# Editing a minibinder against a WxcM-like protein

The target is a WxcM-like domain-containing protein from Comamonas.

Target sequence: MDPLLLSCGAIVYPSKVIPHAKGNILHGLKRSSPGYIDFGEAYFSMVSCGEVKGWKKHLRMSMNLLVPIGSICFHLEAEDGSSAEKVVLGENHYQRLFVPPGVWMAFEGVGQSTNLLLNIASIEHDPTESVTREFSR

Starting binder: DEEERRRLQEIGIRLAAPMRERLRPLARRLHRMGYRVNITFRIAVREEGGKLVLHITETITITEQ

Computed backbone of the complex, before any changes:
Amino acid sequence: MDPLLLSCGAIVYPSKVIPHAKGNILHGLKRSSPGYIDFGEAYFSMVSCGEVKGWKKHLRMSMNLLVPIGSICFHLEAEDGSSAEKVVLGENHYQRLFVPPGVWMAFEGVGQSTNLLLNIASIEHDPTESVTREFSR
Amino acid sequence: DEEERRRLQEIGIRLAAPMRERLRPLARRLHRMGYRVNITFRIAVREEGGKLVLHITETITITEQ
Repeated sequence: MDPLLLSCGAIVYPSKVIPHAKGNILHGLKRSSPGYIDFGEAYFSMVSCGEVKGWKKHLRMSMNLLVPIGSICFHLEAEDGSSAEKVVLGENHYQRLFVPPGVWMAFEGVGQSTNLLLNIASIEHDPTESVTREFSR
Repeated sequence: DEEERRRLQEIGIRLAAPMRERLRPLARRLHRMGYRVNITFRIAVREEGGKLVLHITETITITEQ
């Protein structure tokens, strides 16, 4: 797929799956990848079908998000609310979502079983650099 | 060549980002008027006639909130 620049500032990049009879390789992030800023931490998060986590906005963290298992709908809004976009990532549409600081993000489980994301973040977790608000609708 | 494709994609992103930013004040003004404004750019590098060609496609959607 082609890179897609979203109105909010996020970018959807292609990500490689290498087929293999013993199990496929799903690429993550390289230092040379577009959207790489720095490495602070990497963590997994889960979200059950129909459940939503967020909204959250990071003031300093850039995120590179991948969904190797299941399917997750990312809700993205520009900082000023002028745009609202949805991006579905999943094992059948293996892509990498880059989210820069300032973008509001919530994510919703779409797959009926395990929905697993990996966040490769540019800084370590720091609760003082993020804000949250209630998700509705 | 994968390296050349990557370089062309980078050029495309570097061209599109300023264009998106120039439209942001208009998007913000329309938002205050009750609209949602989505501005997206697709960066395609395709092989055409033995050469890699960069295509940049802008899509603007405007909807009432």

All structures and binding outcomes here are computed predictions, and none has been measured.

## 1. I39P+F41Y

Q: On the binder's first strand, I39 and F41 form backbone hydrogen bonds with target S7 and L5, respectively. What's the binding outcome of I39P+F41Y?

A: A predicted improvement, so this variant becomes the template, the design that receives further edits. Both residues keep a backbone bond and now also pack against their partners, while binder N38 gains a hydrogen bond to target S7. A closer fit along the strand may explain the gain, though neither edit is tested alone.

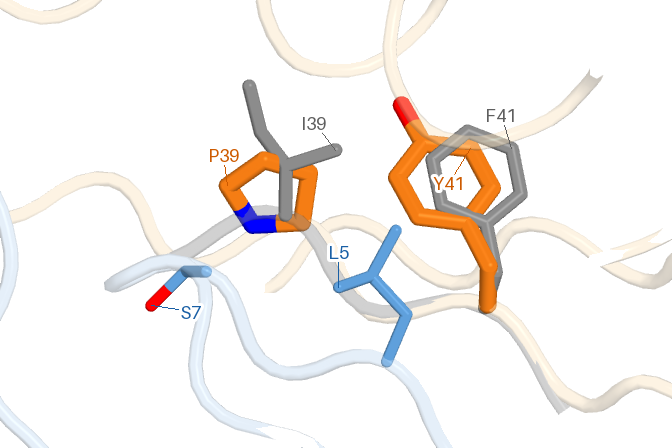
I39P+F41Y beside target L5 and S7, with old side chains gray, new ones orange and target residues blue. Dashes in these pictures mark polar contacts in a single prediction; the text counts only contacts that most of the models share.

## 2. R6Y+R28S+P39V+Y41A

Q: In the binder's helix, R6 grazes target S32 and R28 forms a salt bridge with target D80. P39 and Y41 lie against target S7 and L5. Does R6Y+R28S+P39V+Y41A favour binding or disfavour it?

A: Disfavours it, by prediction, and the template stays. The backbone pairing survives and Y6 makes no lasting contact. S28 offers target D80 only a hydrogen bond, and binder N38 loses its bond to target S7. These diminished polar contacts may account for the drop.

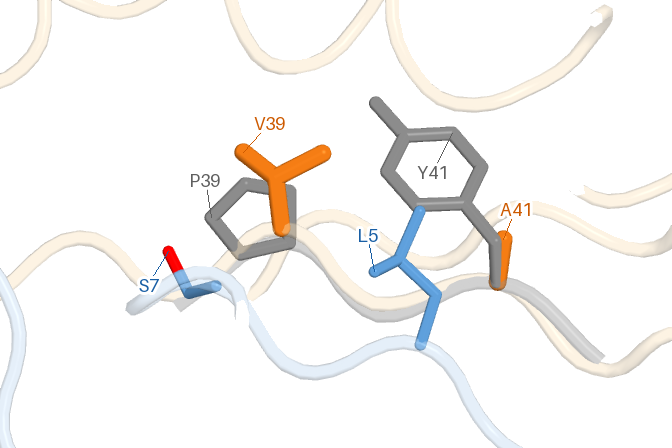
P39V+Y41A beside target L5 and S7.

## 3. R28Y+N38Q

Q: Binder R28 pairs with target D80, while N38 hydrogen-bonds to target S7 and the backbone of A84. Does R28Y+N38Q bring about stronger binding than the template's?

A: No, predicted binding weakens greatly. Y28 has no stable partner, Q38 keeps only the bond to target A84, and binder H31 loses its bond to target G81. Tyrosine cannot replace arginine's charge, and glutamine may be too long to meet target S7.

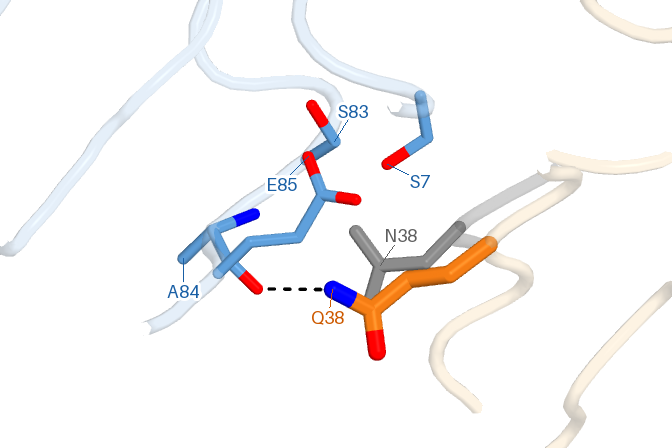
N38Q among target S7, S83, A84 and E85.

## 4. A16P+A17K+R24T+R46H

Q: The binder's helical A16 and A17 brush target L5, and R24 forms a salt bridge with target D80. On the strand, R46 just reaches target D2. What's the binding outcome of A16P+A17K+R24T+R46H?

A: A large predicted reduction. The binder cannot be placed reliably, so its new contacts are unknown. Proline may distort the helix, and threonine cannot form a salt bridge, but the four effects cannot be separated.

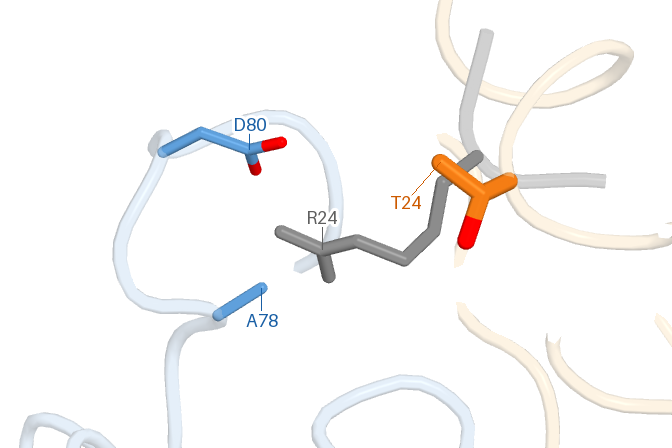
R24T overlaid on the template's pose, near target A78 and D80.

## 5. A16I+V37Q

Q: Binder A16 lightly touches target L5, and V37, on the strand, shares a backbone hydrogen bond with target S82. Does A16I+V37Q favour binding or disfavour it?

A: Strongly disfavours it in the prediction, which yields no dependable complex. Isoleucine might crowd a space suited to alanine, or polar glutamine might unsettle a hydrophobic strand position.

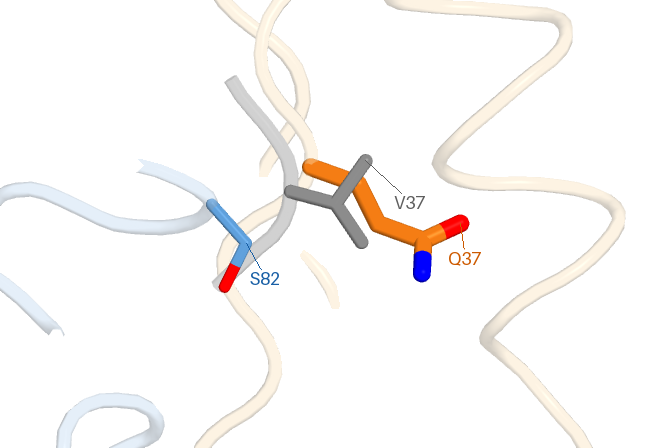
V37Q beside target S82.

## 6. H31L+N38L+P39S+I43N

Q: The binder's helical H31 rests on target G81 and S82. Along the strand, N38 bonds to target S7 and A84, and P39 and I43 pair with the target backbone at S7 and P3. Does H31L+N38L+P39S+I43N bring about stronger binding than the template's?

A: No, modelled binding weakens sharply, and the binder's position becomes uncertain. Leucine side chains cannot hydrogen-bond, while serine and asparagine replace nonpolar surface, so several attachment points may suffer together.

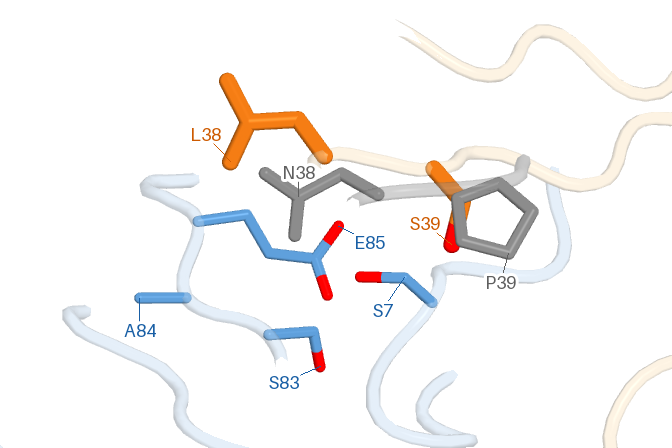
N38L+P39S overlaid on the template's pose, near target S7, S83, A84 and E85.

## 7. A16K+R20Q+Y41F+R42E

Q: Binder A16 grazes target L5, and helical R20 lies across target L5, S7 and G9, bonding to the S7 backbone. Y41 and R42 rest on target L5 and D2. What's the binding outcome of A16K+R20Q+Y41F+R42E?

A: A steep computed reduction, with no trustworthy arrangement. Glutamate may repel target D2, and lysine may fit poorly near hydrophobic target L5. F41 pairs with the target in the starting binder, so it seems unlikely to be the sole cause.

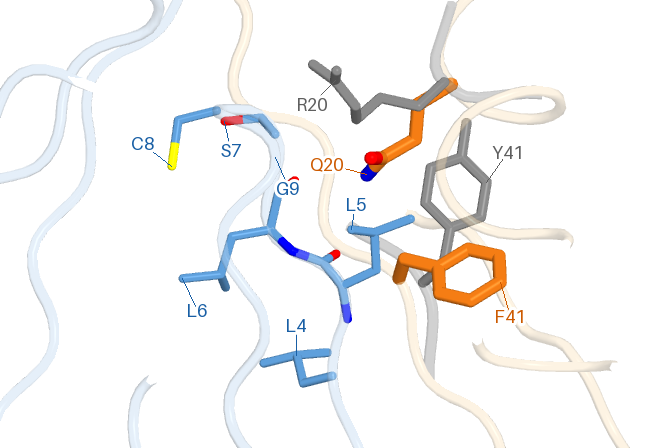
R20Q+Y41F overlaid on the template's pose, along target L4 through G9.

## 8. E10A+I13L

Q: In the binder's helix, E10 has no persistent target contact, and I13 leans on target I11. Does E10A+I13L favour binding or disfavour it?

A: Neither, it seems: predicted binding is about level, and the edits are not kept. A10 also lacks a partner, while L13 touches target I11 and Y13. This patch probably accepts either hydrophobic side chain.

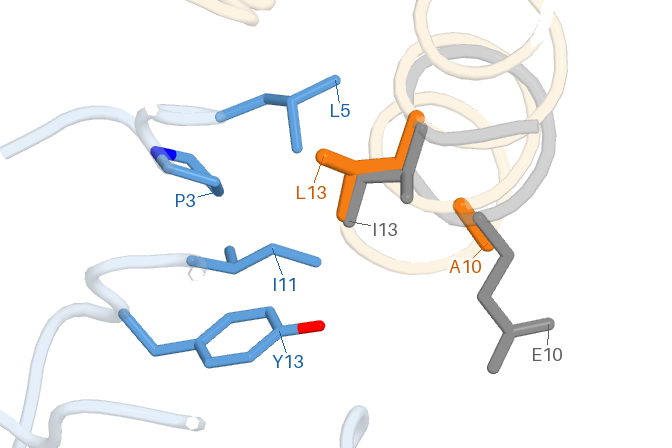
E10A+I13L with target P3, L5, I11 and Y13.

## 9. Q9L+V37Y+N38T

Q: The binder's helical Q9 sits against target P3. V37 pairs with target S82, and N38 bonds to target S7 and A84. Does Q9L+V37Y+N38T bring about stronger binding than the template's?

A: No, binding is predicted to be much weaker. L9 still meets target P3, but Y37 loses steady contact and T38 only skims target S7 and E85. Binder H31 also loses its bond to target G81. The losses cluster around the two strand edits, making them the likelier cause.

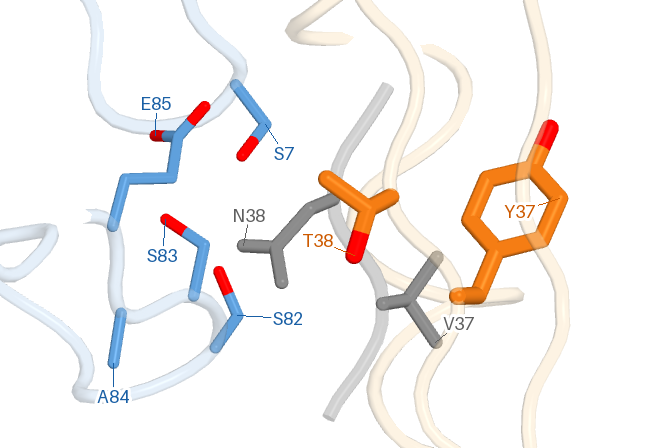
V37Y+N38T with target S7 and S82 through E85.

## 10. R6W+R36F+R42W

Q: Binder R6 brushes target S32, while strand residues R36 and R42 lie against target S83 and D2. What's the binding outcome of R6W+R36F+R42W?

A: A predicted reduction, despite broader packing. W6 meets target S33 and P34, F36 adds target A84, and W42 adds target L4. These contacts do not explain the decline, though removing positive charge near an acidic site might contribute.

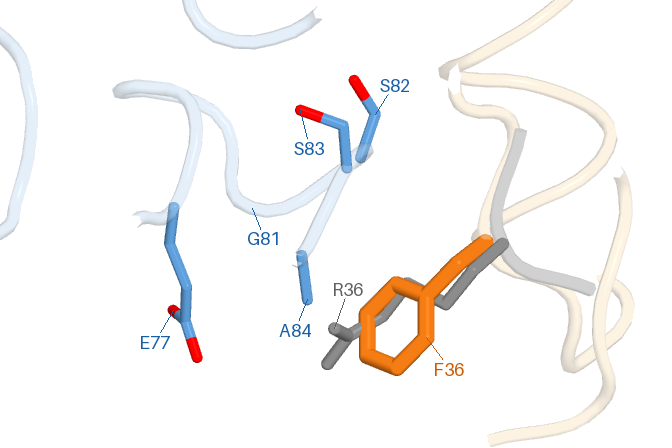
R36F with target E77 and G81 through A84.

## 11. H31T+T40S+Y41M

Q: Binder H31 bonds to the backbone of target G81 and touches S82 beside it. On the strand, T40 and Y41 cover target L6 and L5. Does H31T+T40S+Y41M favour binding or disfavour it?

A: Heavily disfavours it, according to the prediction, and no reliable placement emerges. The edits remove two rings and a methyl group, which may leave too little packing against the target's loop and strand.

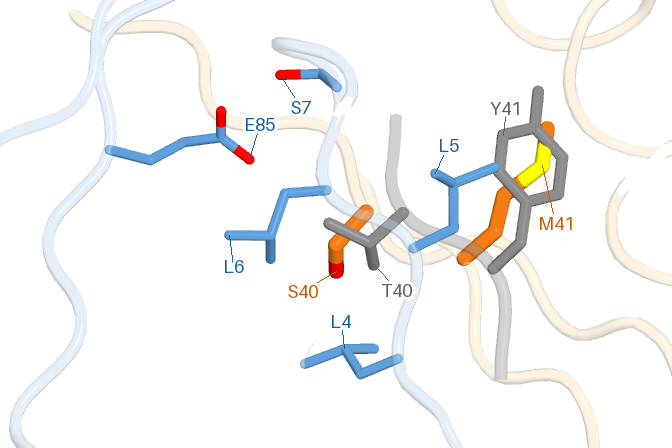
T40S+Y41M with target L4 through S7 and E85.

## 12. R36K+R46E

Q: Binder R36 rests on target S83, and R46 makes glancing contact with target D2. Does R36K+R46E bring about stronger binding than the template's?

A: No, computed binding weakens. K36 only grazes target G81 and A84, and E46 puts a negative charge close to target D2. Repulsion is a plausible cause, although lysine's poorer packing may matter too.

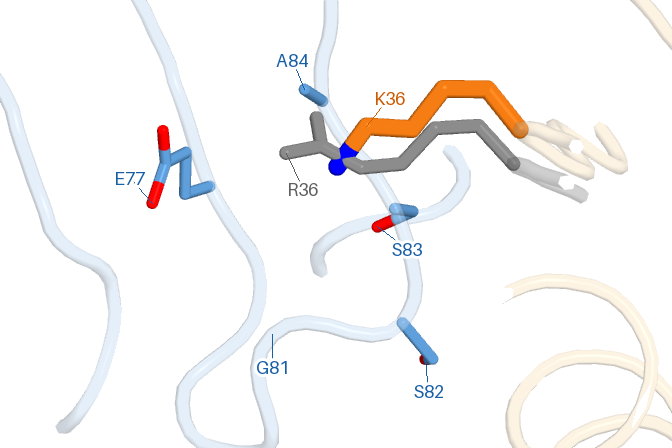
R36K with target E77 and G81 through A84.

## 13. M33L+V37M+K51R

Q: Binder V37 pairs with the backbone of target S82. Neither M33, in the helix, nor K51, on the second strand, steadily touches the target. What's the binding outcome of M33L+V37M+K51R?

A: A modelled improvement, and this variant becomes the template. The backbone of M37 now bonds to target S83, while L33 and R51 stay out of steady contact. Flexible, nonpolar methionine may help the strand settle against the target's loop, but the other edits could act through the binder's own fold.

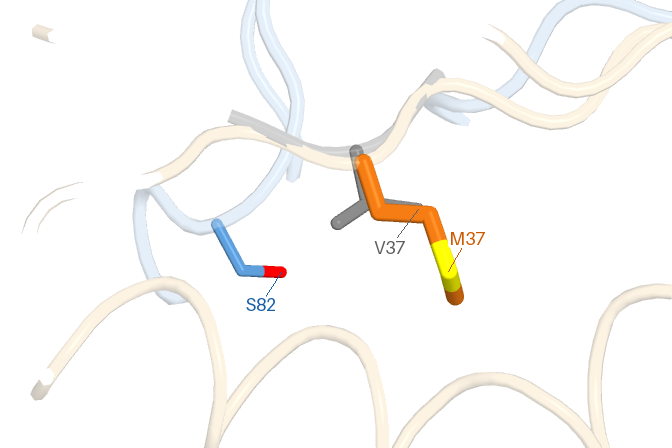
V37M beside target S82.

## 14. Q9M+R24L+R28A+H31Y

Q: Binder Q9 touches target P3, R24 and R28 both form salt bridges with target D80, and H31 lies on target G81 and S82. Does Q9M+R24L+R28A+H31Y favour binding or disfavour it?

A: Disfavours it, by a wide predicted margin. M9 and Y31 preserve their predecessors' packing, but L24 and A28 lose hold of the target, and binder N38 no longer bonds to target A84. Stripping both positive partners from target D80 is the likeliest explanation.

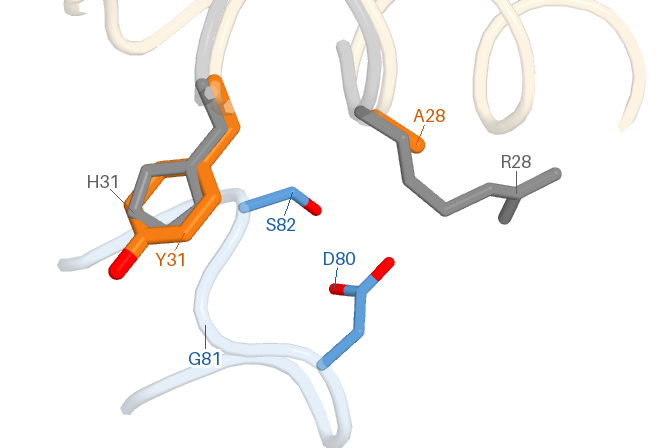
R28A+H31Y beside target D80, G81 and S82.

## 15. R20L+N38S

Q: Binder R20 bonds to the backbone of target S7 and touches target G9. N38 bonds to target S7 and A84. Does R20L+N38S bring about stronger binding than the template's?

A: No; predicted binding roughly matches the template, which stays. L20 nestles against target L5 and S7, while S38 scarcely reaches that serine. Binder R24 trades its salt bridge with target D80 for a bond to the target S7 backbone. Leucine's packing may offset the lost hydrogen bonds, or both edits may matter little.

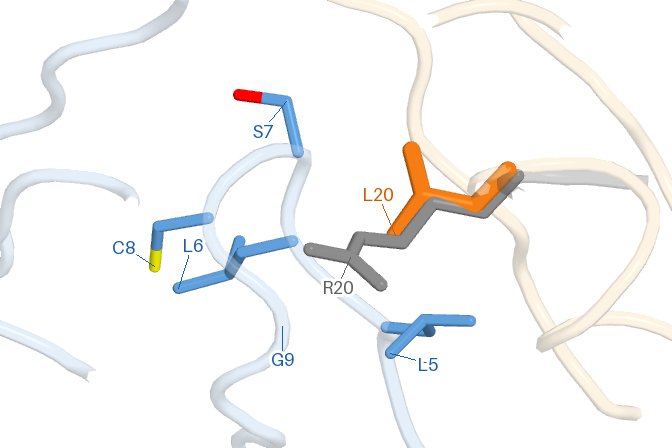
R20L along target L5 through G9.

## 16. Q9F+R20F+R24H

Q: Binder Q9 contacts target P3, R20 lies over target S7 and G9, and R24 engages target D80 and S82. What's the binding outcome of Q9F+R20F+R24H?

A: A large predicted reduction, without a credible complex to inspect. Rigid rings may fit this helix face poorly, and histidine lacks arginine's reach and dependable charge.

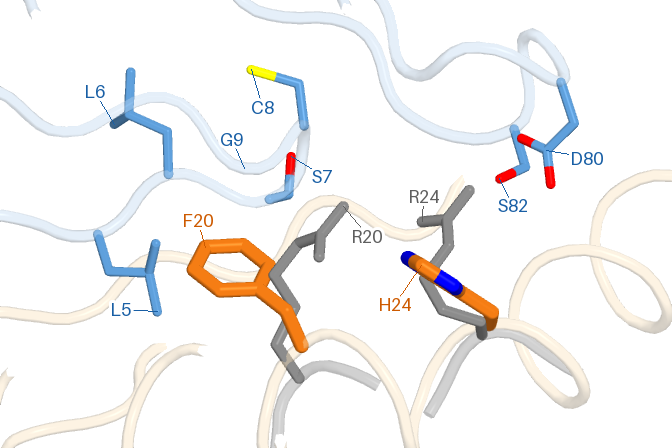
R20F+R24H overlaid on the template's pose, with target L5 through G9, D80 and S82.

## 17. Y41E+A44I

Q: Binder Y41 pairs with and packs against target L5, and A44, farther along the strand, touches target D2. Does Y41E+A44I favour binding or disfavour it?

A: Strongly disfavours it in the calculation, leaving the binding geometry unresolved. Charged glutamate is probably a poor neighbour for target L5, and isoleucine may be too bulky beside target D2.

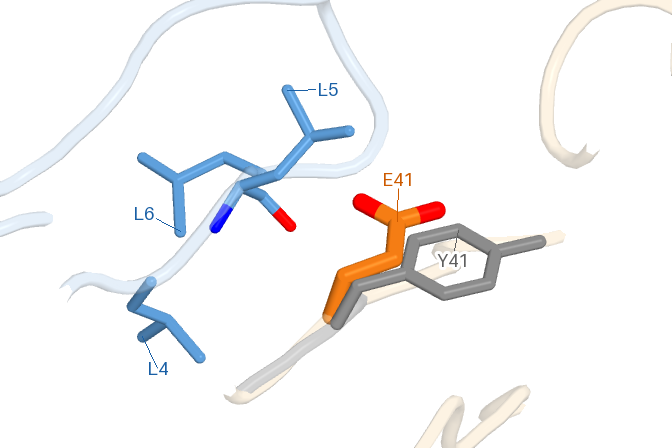
Y41E overlaid on the template's pose, beside target L4, L5 and L6.

## 18. I13L+R20L+E21R+A44S

Q: Binder I13 touches target I11 and Y13, R20 lies over target S7 and G9, and A44 meets target D2. Helical E21 has no regular target partner. Does I13L+R20L+E21R+A44S bring about stronger binding than the template's?

A: Yes, stronger binding is predicted, and this variant becomes the template. L13 adds target P3, L20 packs against target L5 and S7, and S44 hydrogen-bonds to target D2. R21 finds no steady partner, and binder R24 loses its salt bridge. Since I13L and R20L each appear earlier in variants that leave predicted binding level, the gain may come from serine's bond, the more positive overall charge, or the combination.

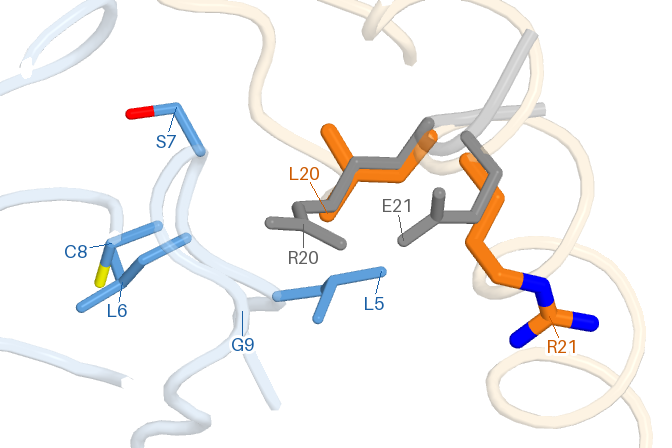
R20L+E21R along target L5 through G9.

## What the predictions favour

The best design is variant 18, predicted to bind far better than the start and modelled with a confident interface. It carries I13L+R20L+E21R+M33L+V37M+I39P+F41Y+A44S+K51R.

Final binder: DEEERRRLQEIGLRLAAPMLRRLRPLARRLHRLGYRMNPTYRISVREEGGRLVLHITETITITEQ

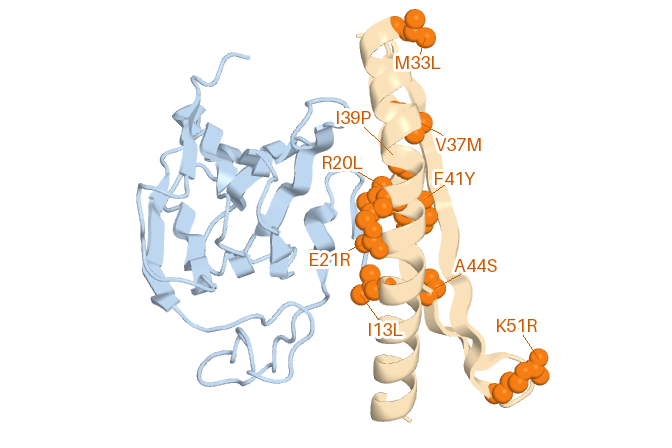
The whole final complex, with the target pale blue, the binder pale orange and side chains that differ from the start as orange spheres.

Every variant combines edits, so preferences at single positions remain inferences. The predictions favour a binder strand that pairs with the target backbone, P39 with target S7, Y41 with target L5 and I43 with target P3, each adding packing. Around this core they favour flexible, nonpolar methionine at binder position 37, asparagine at 38 to link target S7 and A84, and a small hydrogen-bond donor at 44 for target D2.

On the binder's helix, they favour aliphatic side chains at 13 and 20, against target P3, L5, I11 and Y13. The target's loop from D80 to S83 suits polar partners: binder R28 for the salt bridge, R24 for hydrogen bonds, and H31 against target G81 and S82.

The choices to avoid are those found in variants with weaker predicted binding: replacing binder R24, R28 or H31, putting proline or large residues at 16, and placing acidic residues at 41, 42 or 46. Aromatic rings at 20, 36, 37 or 42 also accompany predicted losses, sometimes even as they touch more of the target.